# A helical minibinder on an ArsR/SmtB family metalloregulator

The starting design is a 71-residue minibinder that lays its second and third helices against an ArsR/SmtB family metalloregulator, a transcription factor from Gammaproteobacteria.

Target sequence: MLVDFFKCLSDETRLALITLIFQEEELCVCELVEALDIHQAKISRHLSLLRKHHILQDIKDKQWVFYRIHPELAPWAKAVIARVVKENQRNIDSAIRKLNQMGERPVRQQTCCK

Starting binder: DSELDQFLPSSDPGGFYRQGIRRVLRRLRRAARRGNRDPEYYAYLFRLLRDNLPMSEATIRRAFRYVFANA

Predicted starting complex, target first:
């Protein structure tokens, strides 16, 4: 459990996903693909791993699937994530700019996600 | 910004929820000050606070009333 949590964080792509989702509260796969410019299959595999280990939770809202930091994550894990994402901010600056260029979040998801 | 701190949780591991709540409340205040009239946007912000940032509906409604009264 503890080791698996840190193994999940020990990847640049997974750290970027966690940081972006923490920053934006929820994001869909298409938003993550566009922001990170990483192939959708790779993004989906990393999201599946983070979901399997209960770091992320997927939410279905109408026709959309969003990911958020799992709300039942243990308090110590939440504290680690909160600290780690502060250190990872500079690594996602361009991804955040790309998200902002796509427009506001409710409209952006409707345009991006099919 | 210290005015919005009245709505933040007292117990919060590493500031995990406080960071998110502040961001969403600032977005709400900005939208209100700009005269945003899109009810879908306000419903979206309400949902983020209720579902992702474990605020009670009573607290969220107080926050919305406060922001609109002071916009």
């Amino acid at each position: 459990m503890l080791v698996d949590f840190f193994k999940c964080l020990s990847d640049e792509t997974r750290l970027a996903l966690i940081t972006l989702i923490f920053q934006e509260e929820e994001l869909c796969v298409c938003e993550l693909v566009e922001a990170l410019d990483i192939h959708q299959a790779k993004i989906s595999r990393h999201l599946s791993l983070l979901r399997k280990h209960h770091i992320l939770q997927d939410i279905k809202d109408k026709q959309w699937v969003f990911y958020r930091i799992h709300p039942e994550l243990a308090p110590w894990a939440k504290a680690v994530i909160a600290r780690v994402v502060k250190e990872n901010q500079r690594n996602i600056d361009s991804a955040i700019r790309k998200l902002n260029q796509m427009g506001e979040r409710p409209v952006r998801q409707q345009t991006c996600c099919k | 910004d210290s005015e919005l701190d009245q709505f933040l949780p007292s117990s919060d591991p590493g500031g995990f929820y406080r960071q998110g709540i502040r961001r969403v409340l600032r977005r709400l205040r900005r939208a209100a000050r700009r005269g945003n009239r899109d009810p879908e946007y306000y419903a979206y912000l309400f949902r983020l606070l209720r579902d992702n940032l474990p605020m009670s509906e009573a607290t969220i409604r107080r926050a919305f009333r406060y922001v609109f009264a002071n916009a």

All structures and binding outcomes here are computed predictions, with no experiment behind them.

On binder helix 2, Phe16 rests among the target's Phe22, Ile69, Lys78, Ile81 and Ala82, supported by the binder's Pro13, Tyr17 and Gln19. Binder Arg23 reaches an acidic stretch of the target, Glu24 to Glu26, which also meets helix 3 through Arg47, Leu48, Asn52 and Leu53. Binder Tyr44 leans against target Arg105.

Each variant is compared with the parent sequence, meaning the best design so far, and its mutations are carried forward only if it improves on that parent.

## The polar contacts around target Glu25 and Glu26

With Arg47Glu, the binder is predicted to hold the target about as firmly as before. Binder Arg47 forms a salt bridge with target Glu26, whereas the glutamate pairs with target Lys86 in a different binding pose. One ion pair may compensate for the other, and the parent keeps its arginine.

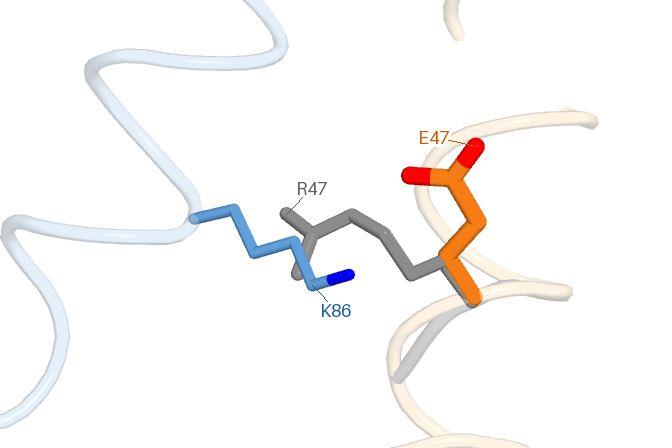
Arg47Glu beside target Lys86, with the old binder laid onto the new pose, the old side chain in gray, the new one in orange and the target residue in blue. Throughout, dashed lines are the polar contacts of just the one model drawn; the text goes by what most predictions agree on, which may be fewer bonds.

The binder with Arg23Asn + Asp51Glu is a weaker predicted hit than the parent sequence. In the parent, Arg23 forms a salt bridge with target Glu25 and hydrogen bonds to the backbone of target Phe22 and Gln23, while Asp51 has a backbone hydrogen bond with target Arg68. The variant cannot be placed reliably on the target, so the share of each mutation is unknown.

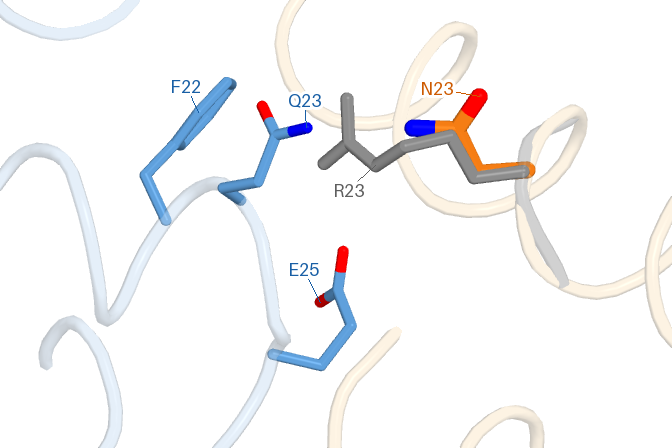
Arg23Asn near target Phe22, Gln23 and Glu25, with the variant laid onto the earlier pose.

The binder bearing Tyr44Gln + Asn52His is expected to underperform the parent. It gives up the aromatic ring that lies against target Arg105 and the amide that hydrogen bonds to target Glu26 and Arg68. An amide can donate to an acid while accepting from an arginine, a geometry that histidine may not reproduce. No dependable pose emerges, however, and either mutation could be responsible.

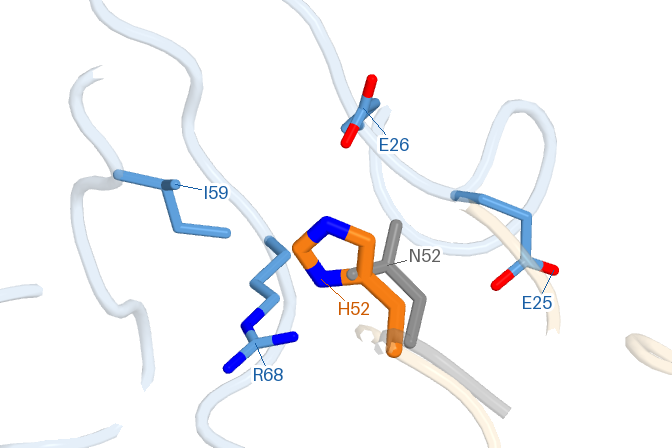
Asn52His superimposed on the earlier pose, among target Glu25, Glu26, Ile59 and Arg68.

The model suggests that Arg23Asn + Pro54Arg leaves affinity far higher than before. Binder Asn23 only grazes target Phe22 and Gln23, surrendering the arginine's salt bridge and hydrogen bonds. Binder Arg54, replacing a loop proline with no lasting contact, hydrogen bonds to the backbone of target Pro71, despite the like charge of target Lys78 nearby.

Elsewhere, binder Arg27 gains a hydrogen bond to the backbone of target Glu24, binder Tyr44 gains one to target Arg105, and binder Leu48 meets target Glu25. Binder Phe16 loses touch with target Ile81, and binder Asp51 loses its backbone bond with target Arg68. Since Arg23Asn also occurs in a weaker variant, Pro54Arg is a plausible source of the gain, but neither is tested alone. Both enter the parent sequence.

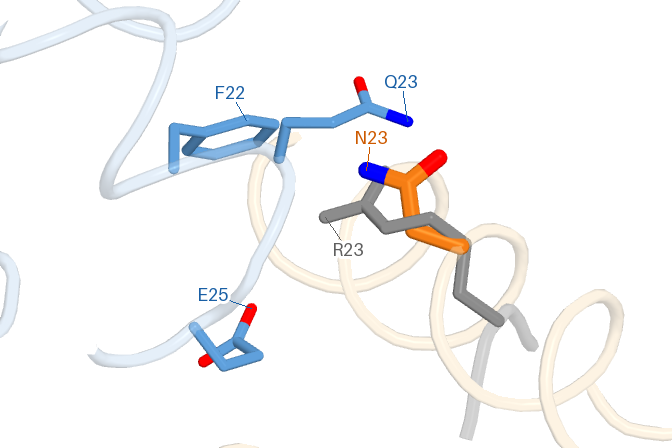
Arg23Asn beside target Phe22, Gln23 and Glu25.

Computed binding by the Gly20Ser + Leu48His variant trails far behind that of the new parent. Binder Gly20 makes only glancing contact with target Phe22 and Glu25, and binder Leu48 lies across target Glu25 and Glu26. Serine may disturb a close approach, or histidine may fit the glutamates' carbon stems less well than leucine. Without a trustworthy pose, both ideas remain conjecture.

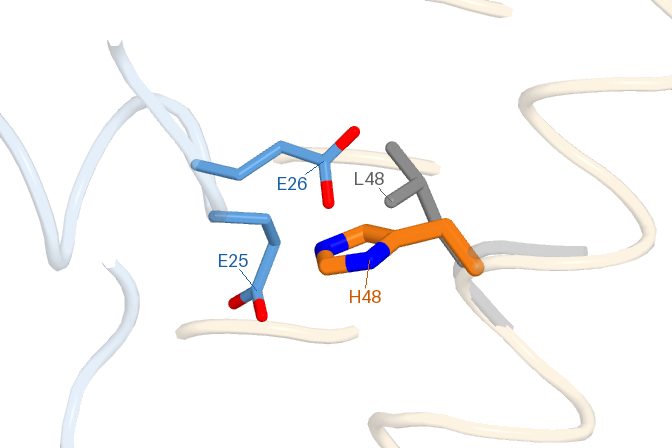
Leu48His against target Glu25 and Glu26, with the variant laid onto the earlier pose.

## The flanks at target Glu104 and Arg68

Arg27Asp + Tyr41Asn seems to hurt predicted binding severely. In the parent, Arg27 bonds to the backbone of target Glu24, though close to the like charge of target Arg108. Binder Tyr41 hydrogen bonds to target Glu104 and rests against it and Arg105. The variant finds no settled position; both replacements may be too short for these contacts, and aspartate could also be repelled by the target's glutamates.

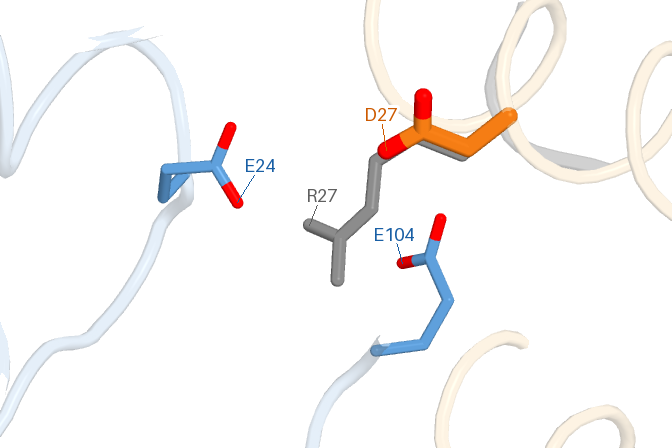
Arg27Asp overlaid on the earlier pose, with target Glu24 and Glu104.

With Asp51Glu, the binder is predicted to hold the target more firmly, and the mutation joins the parent sequence. Both the old and the new residue merely brush target Arg68, so the contacts do not explain the gain. The same mutation was part of a weaker variant before Pro54Arg was present, which suggests that a mutation's value depends on its background.

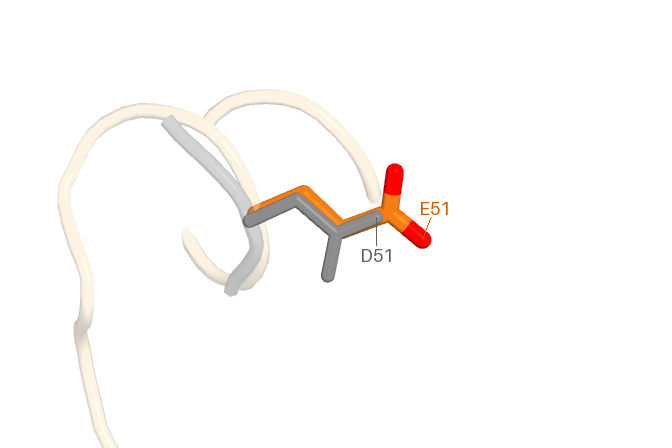
Asp51Glu, with no target residue close enough to be drawn.

## The hydrophobic patch at target Phe22

The binder with Phe16Arg + Gly20Asp is a far weaker computed hit than the parent. Binder Phe16 had been nestled among target Phe22, Ile69, Lys78 and Ala82, with binder Gly20 just reaching target Phe22 and Glu25. No reliable complex is obtained. Arginine would bring charge into a largely nonpolar site beside a lysine, and aspartate would face a glutamate, so either could be costly.

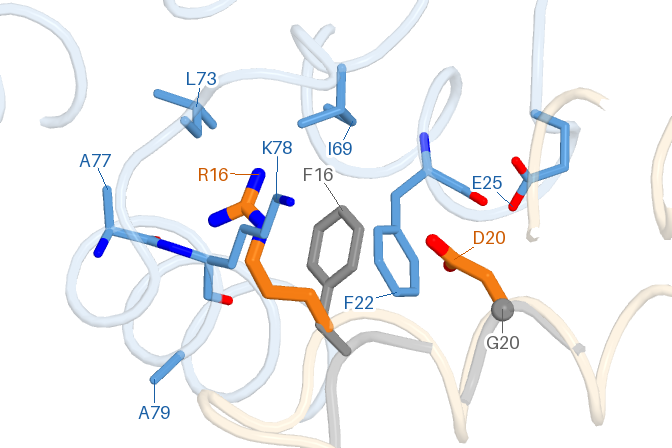
Phe16Arg + Gly20Asp laid onto the earlier pose, near target residues including Phe22, Glu25, Ile69 and Lys78.

The binder bearing Leu4Phe + Gln19Leu outperforms the parent in the prediction. Position 4, on binder helix 1, has no persistent target contact before or after. Binder Gln19 touches target Phe22, whereas leucine lies against both Phe22 and Lys86, and a salt bridge appears between binder Arg30 and target Glu104. Leucine plausibly suits the aromatic ring and the hydrocarbon part of the lysine, although an indirect effect of Phe4 cannot be excluded. Both mutations are carried forward.

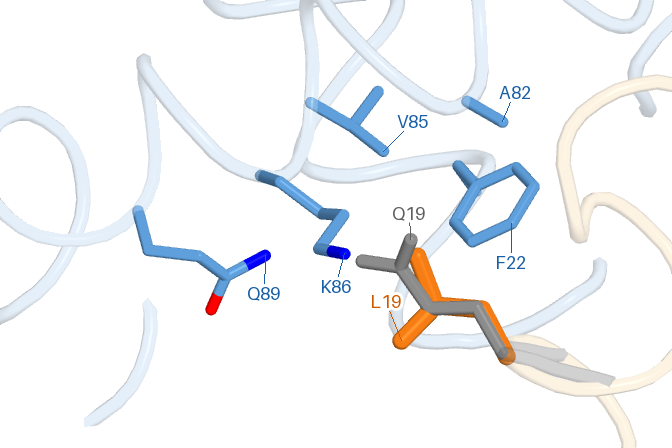
Gln19Leu among target Phe22, Ala82, Val85, Lys86 and Gln89.

## Between target Glu104 and the middle of the interface

The model suggests that Asn23Asp + Arg30Gln leaves affinity far lower than before. Binder Asn23 only skims target Phe22 and Gln23, but aspartate there would put negative charge near the target's acidic stretch. Neutral glutamine, meanwhile, cannot keep the salt bridge from binder Arg30 to target Glu104. The variant's placement is uncertain, and the two effects cannot be separated.

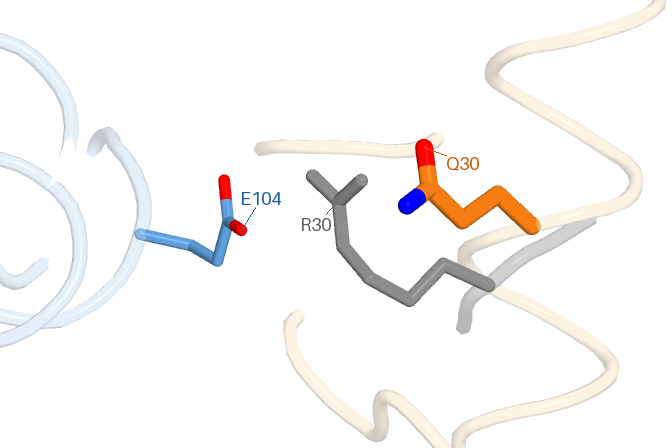
Arg30Gln opposite target Glu104, with the variant laid onto the earlier pose.

Predicted binding by the Arg30Asn + Leu48His variant falls far short of the parent's. Target Glu104 loses both its salt bridge with binder position 30 and its contacts with binder Tyr41. Binder His48 still meets target Glu25 but no longer Glu26, and binder Arg27 shifts its hydrogen bond from the backbone of target Glu24 to that of Gln23. New contacts from binder Leu19 to target Ala82 and from binder Val24 to target Glu25 apparently fail to compensate.

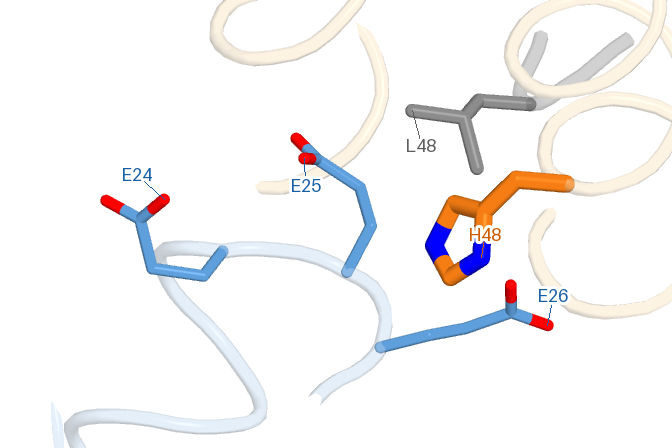
Leu48His beside target Glu24, Glu25 and Glu26.

Phe16Glu + Tyr41Glu appears to do great harm to modelled binding, and no well-defined pose results. In the parent, Phe16 contacts target Phe22, Ile69 and Lys78, while Tyr41 engages target Glu104 and Arg105. Each ring gives way to a carboxylate, the first probably costly to bury and the second probably repelled by the glutamate to which tyrosine had hydrogen bonded.

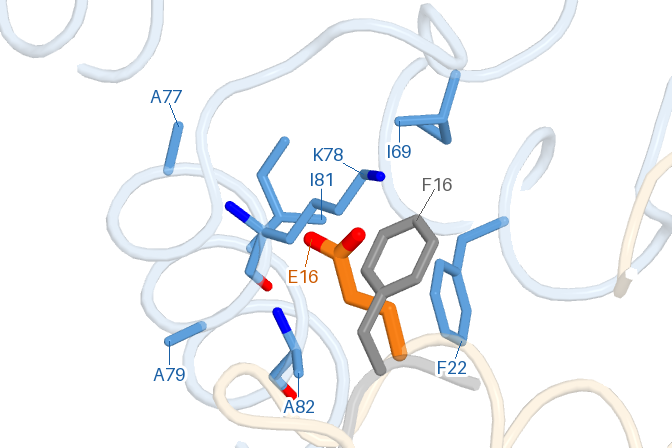
Phe16Glu superimposed on the earlier pose, amid target residues including Phe22, Ile69 and Lys78.

With Leu48Val + Leu53Tyr, the binder is expected to hold the target less firmly. Binder Tyr53 keeps leucine's contact with target Glu25 and adds a hydrogen bond to it, but the shorter Val48 retains target Glu25 while losing Glu26. Binder Tyr44 loses its hydrogen bonds to target Glu26 and Arg105, binder Pro13 leaves target Lys78, and binder Arg47 comes near the like charge of target Arg68. These costs seem to outweigh the gains, which include a salt bridge from binder Glu40 to target Lys62.

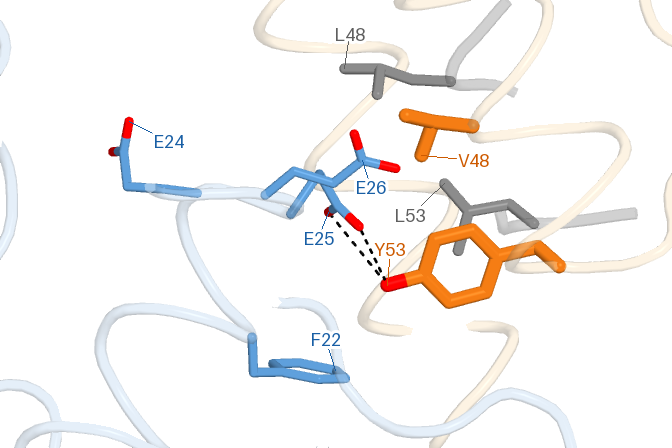
Leu48Val + Leu53Tyr with target Phe22, Glu24, Glu25 and Glu26.

## The start of binder helix 2 and its loop

The binder with Gly14Arg + Phe16Glu is a far weaker predicted hit than the parent sequence. Binder Gly14 lies at the edge of contact with target Ala79 and Ala82, where arginine may be hard to accommodate. Glutamate again removes the ring that meets target Phe22, Ile69 and Lys78. There is no convincing pose to show which change matters more.

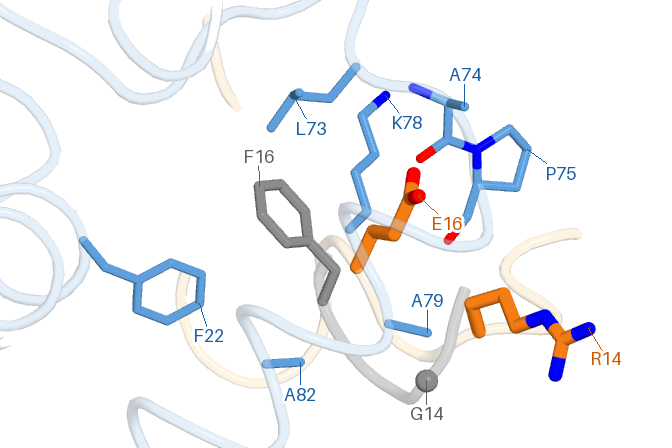
Gly14Arg + Phe16Glu laid onto the earlier pose, near target residues including Phe22, Pro75, Lys78, Ala79 and Ala82.

The binder bearing Phe16Val is computed to underperform the parent. Valine touches target Lys78 and Ala79 but misses Phe22 and Ile69. Binder Pro13 also loses target Pro75 and Lys78, and binder Tyr17 loses its hydrogen bond to that lysine. New polar contacts, such as binder Asn36 with target Glu104, do not restore the balance. This single mutation suggests that hydrophobicity alone is insufficient here and that the site favors the reach of the phenyl ring.

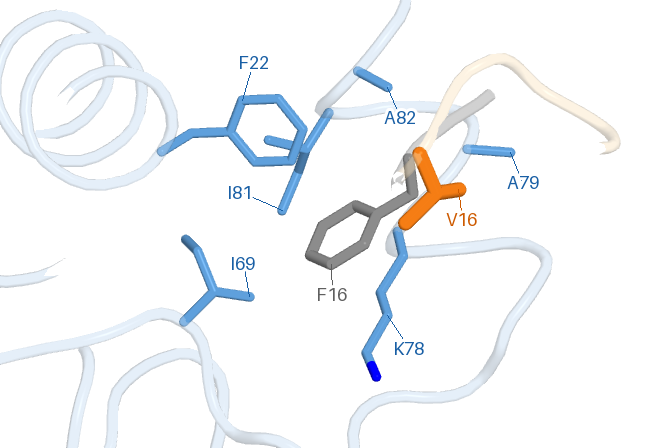
Phe16Val among target Phe22, Ile69, Lys78, Ala79, Ile81 and Ala82.

The model suggests that Gly20His + Leu48Arg lowers affinity. Locally the changes look attractive: where glycine hardly made contact, binder His20 bonds to the backbone of target Phe22 and lies along Gln23, Glu24 and Glu25. Binder Arg48 trades leucine's packing for a salt bridge with target Glu25, though near the like charge of target Arg105. Yet binder Phe16 and Tyr17 both lose target Lys78, and Phe16 now touches target Glu25. The new contacts appear to come at the price of displacing the aromatic pair.

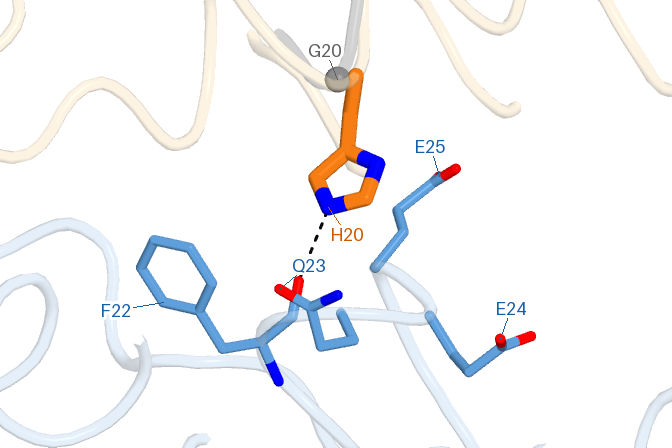
Gly20His along target Phe22, Gln23, Glu24 and Glu25, with the old binder laid onto the new pose.

Modelled binding by the Gly14Tyr variant lags far behind that of the parent. Tyrosine turns glycine's faint contact with target Ala79 into real packing, but binder Pro13 loses target Pro75 and Lys78, and binder Asn52 loses its hydrogen bond to the backbone of target Glu25. Glycine's small size or backbone freedom probably lets this loop seat itself, a reading also consistent with the variant containing Gly14Arg.

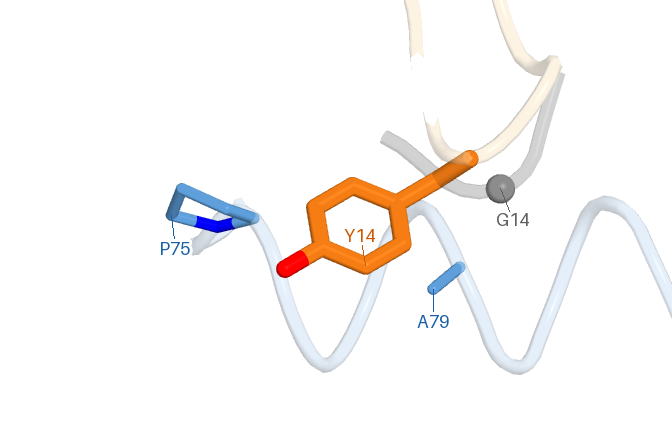
Gly14Tyr beside target Pro75 and Ala79.

## The edge of binder helix 3

Arg47Lys + Glu51Phe seems to make little difference to predicted binding, and the parent is retained. Neither basic residue at binder position 47 keeps a regular target contact, and Phe51 gives up glutamate's marginal approach to target Arg68. Binder Asn52 loses its hydrogen bonds to target Arg68 and the backbone of target Glu25, and the contacts do not show why this carries no evident cost.

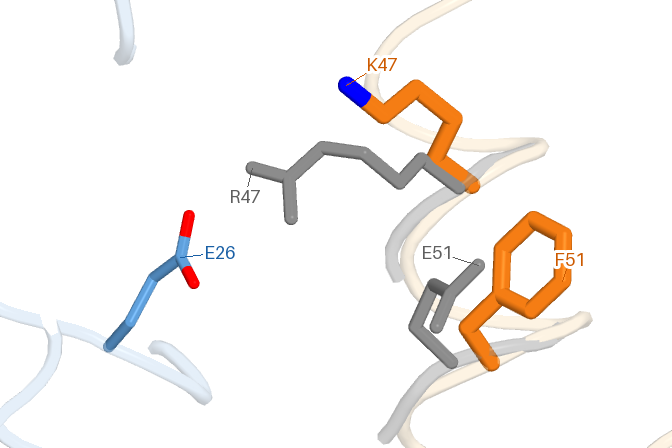
Arg47Lys + Glu51Phe with target Glu26.

## The interface as a whole

The best design carries Leu4Phe + Gln19Leu + Arg23Asn + Asp51Glu + Pro54Arg. It is predicted to bind far better than the starting design, with a confidently modelled interface.

Final binder: DSEFDQFLPSSDPGGFYRLGIRNVLRRLRRAARRGNRDPEYYAYLFRLLRENLRMSEATIRRAFRYVFANA

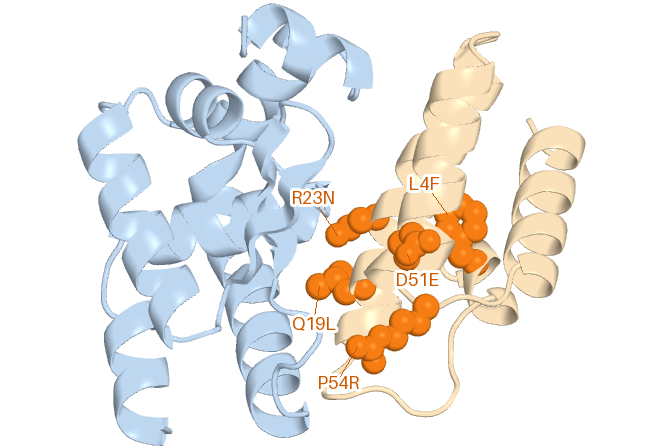
The whole final complex, with the target in pale blue, the binder in pale orange and the side chains that differ from the start as orange spheres.

At the target's hydrophobic patch, the predictions favor a large aromatic side chain at binder position 16, spanning target Phe22, Ile69 and Lys78. Binder Pro13 and Tyr17 flank the same lysine, and glycine at position 14 appears to let the loop sit close. Leucine at binder position 19 extends the nonpolar contact, although its benefit is seen only together with Phe4.

Along the target's acidic stretch, the favored binder offers Arg27 to Glu24, leucines at positions 48 and 53 to Glu25, and the amide of Asn52 between the Glu25 backbone and target Arg68. Binder Arg30 and Tyr41 hold target Glu104, while binder Tyr44 links target Glu26 and Arg105. These preferences come from paired mutations, so they support the arrangement more firmly than any single residue. The same caution applies to binder Arg54, which reaches the backbone of target Pro71 and arrives together with Asn23. Binder positions 47 and 51 appear more permissive, though glutamate is preferred to aspartate at 51.

The predictions disfavor a small or charged residue at binder position 16, bulk at position 14, and combinations that replace binder Gly20 or Leu48 or remove the partners of target Glu104. Several weaker variants gain hydrogen bonds or salt bridges while loosening the contacts around target Lys78, so a new contact is best judged by what it displaces elsewhere in the interface.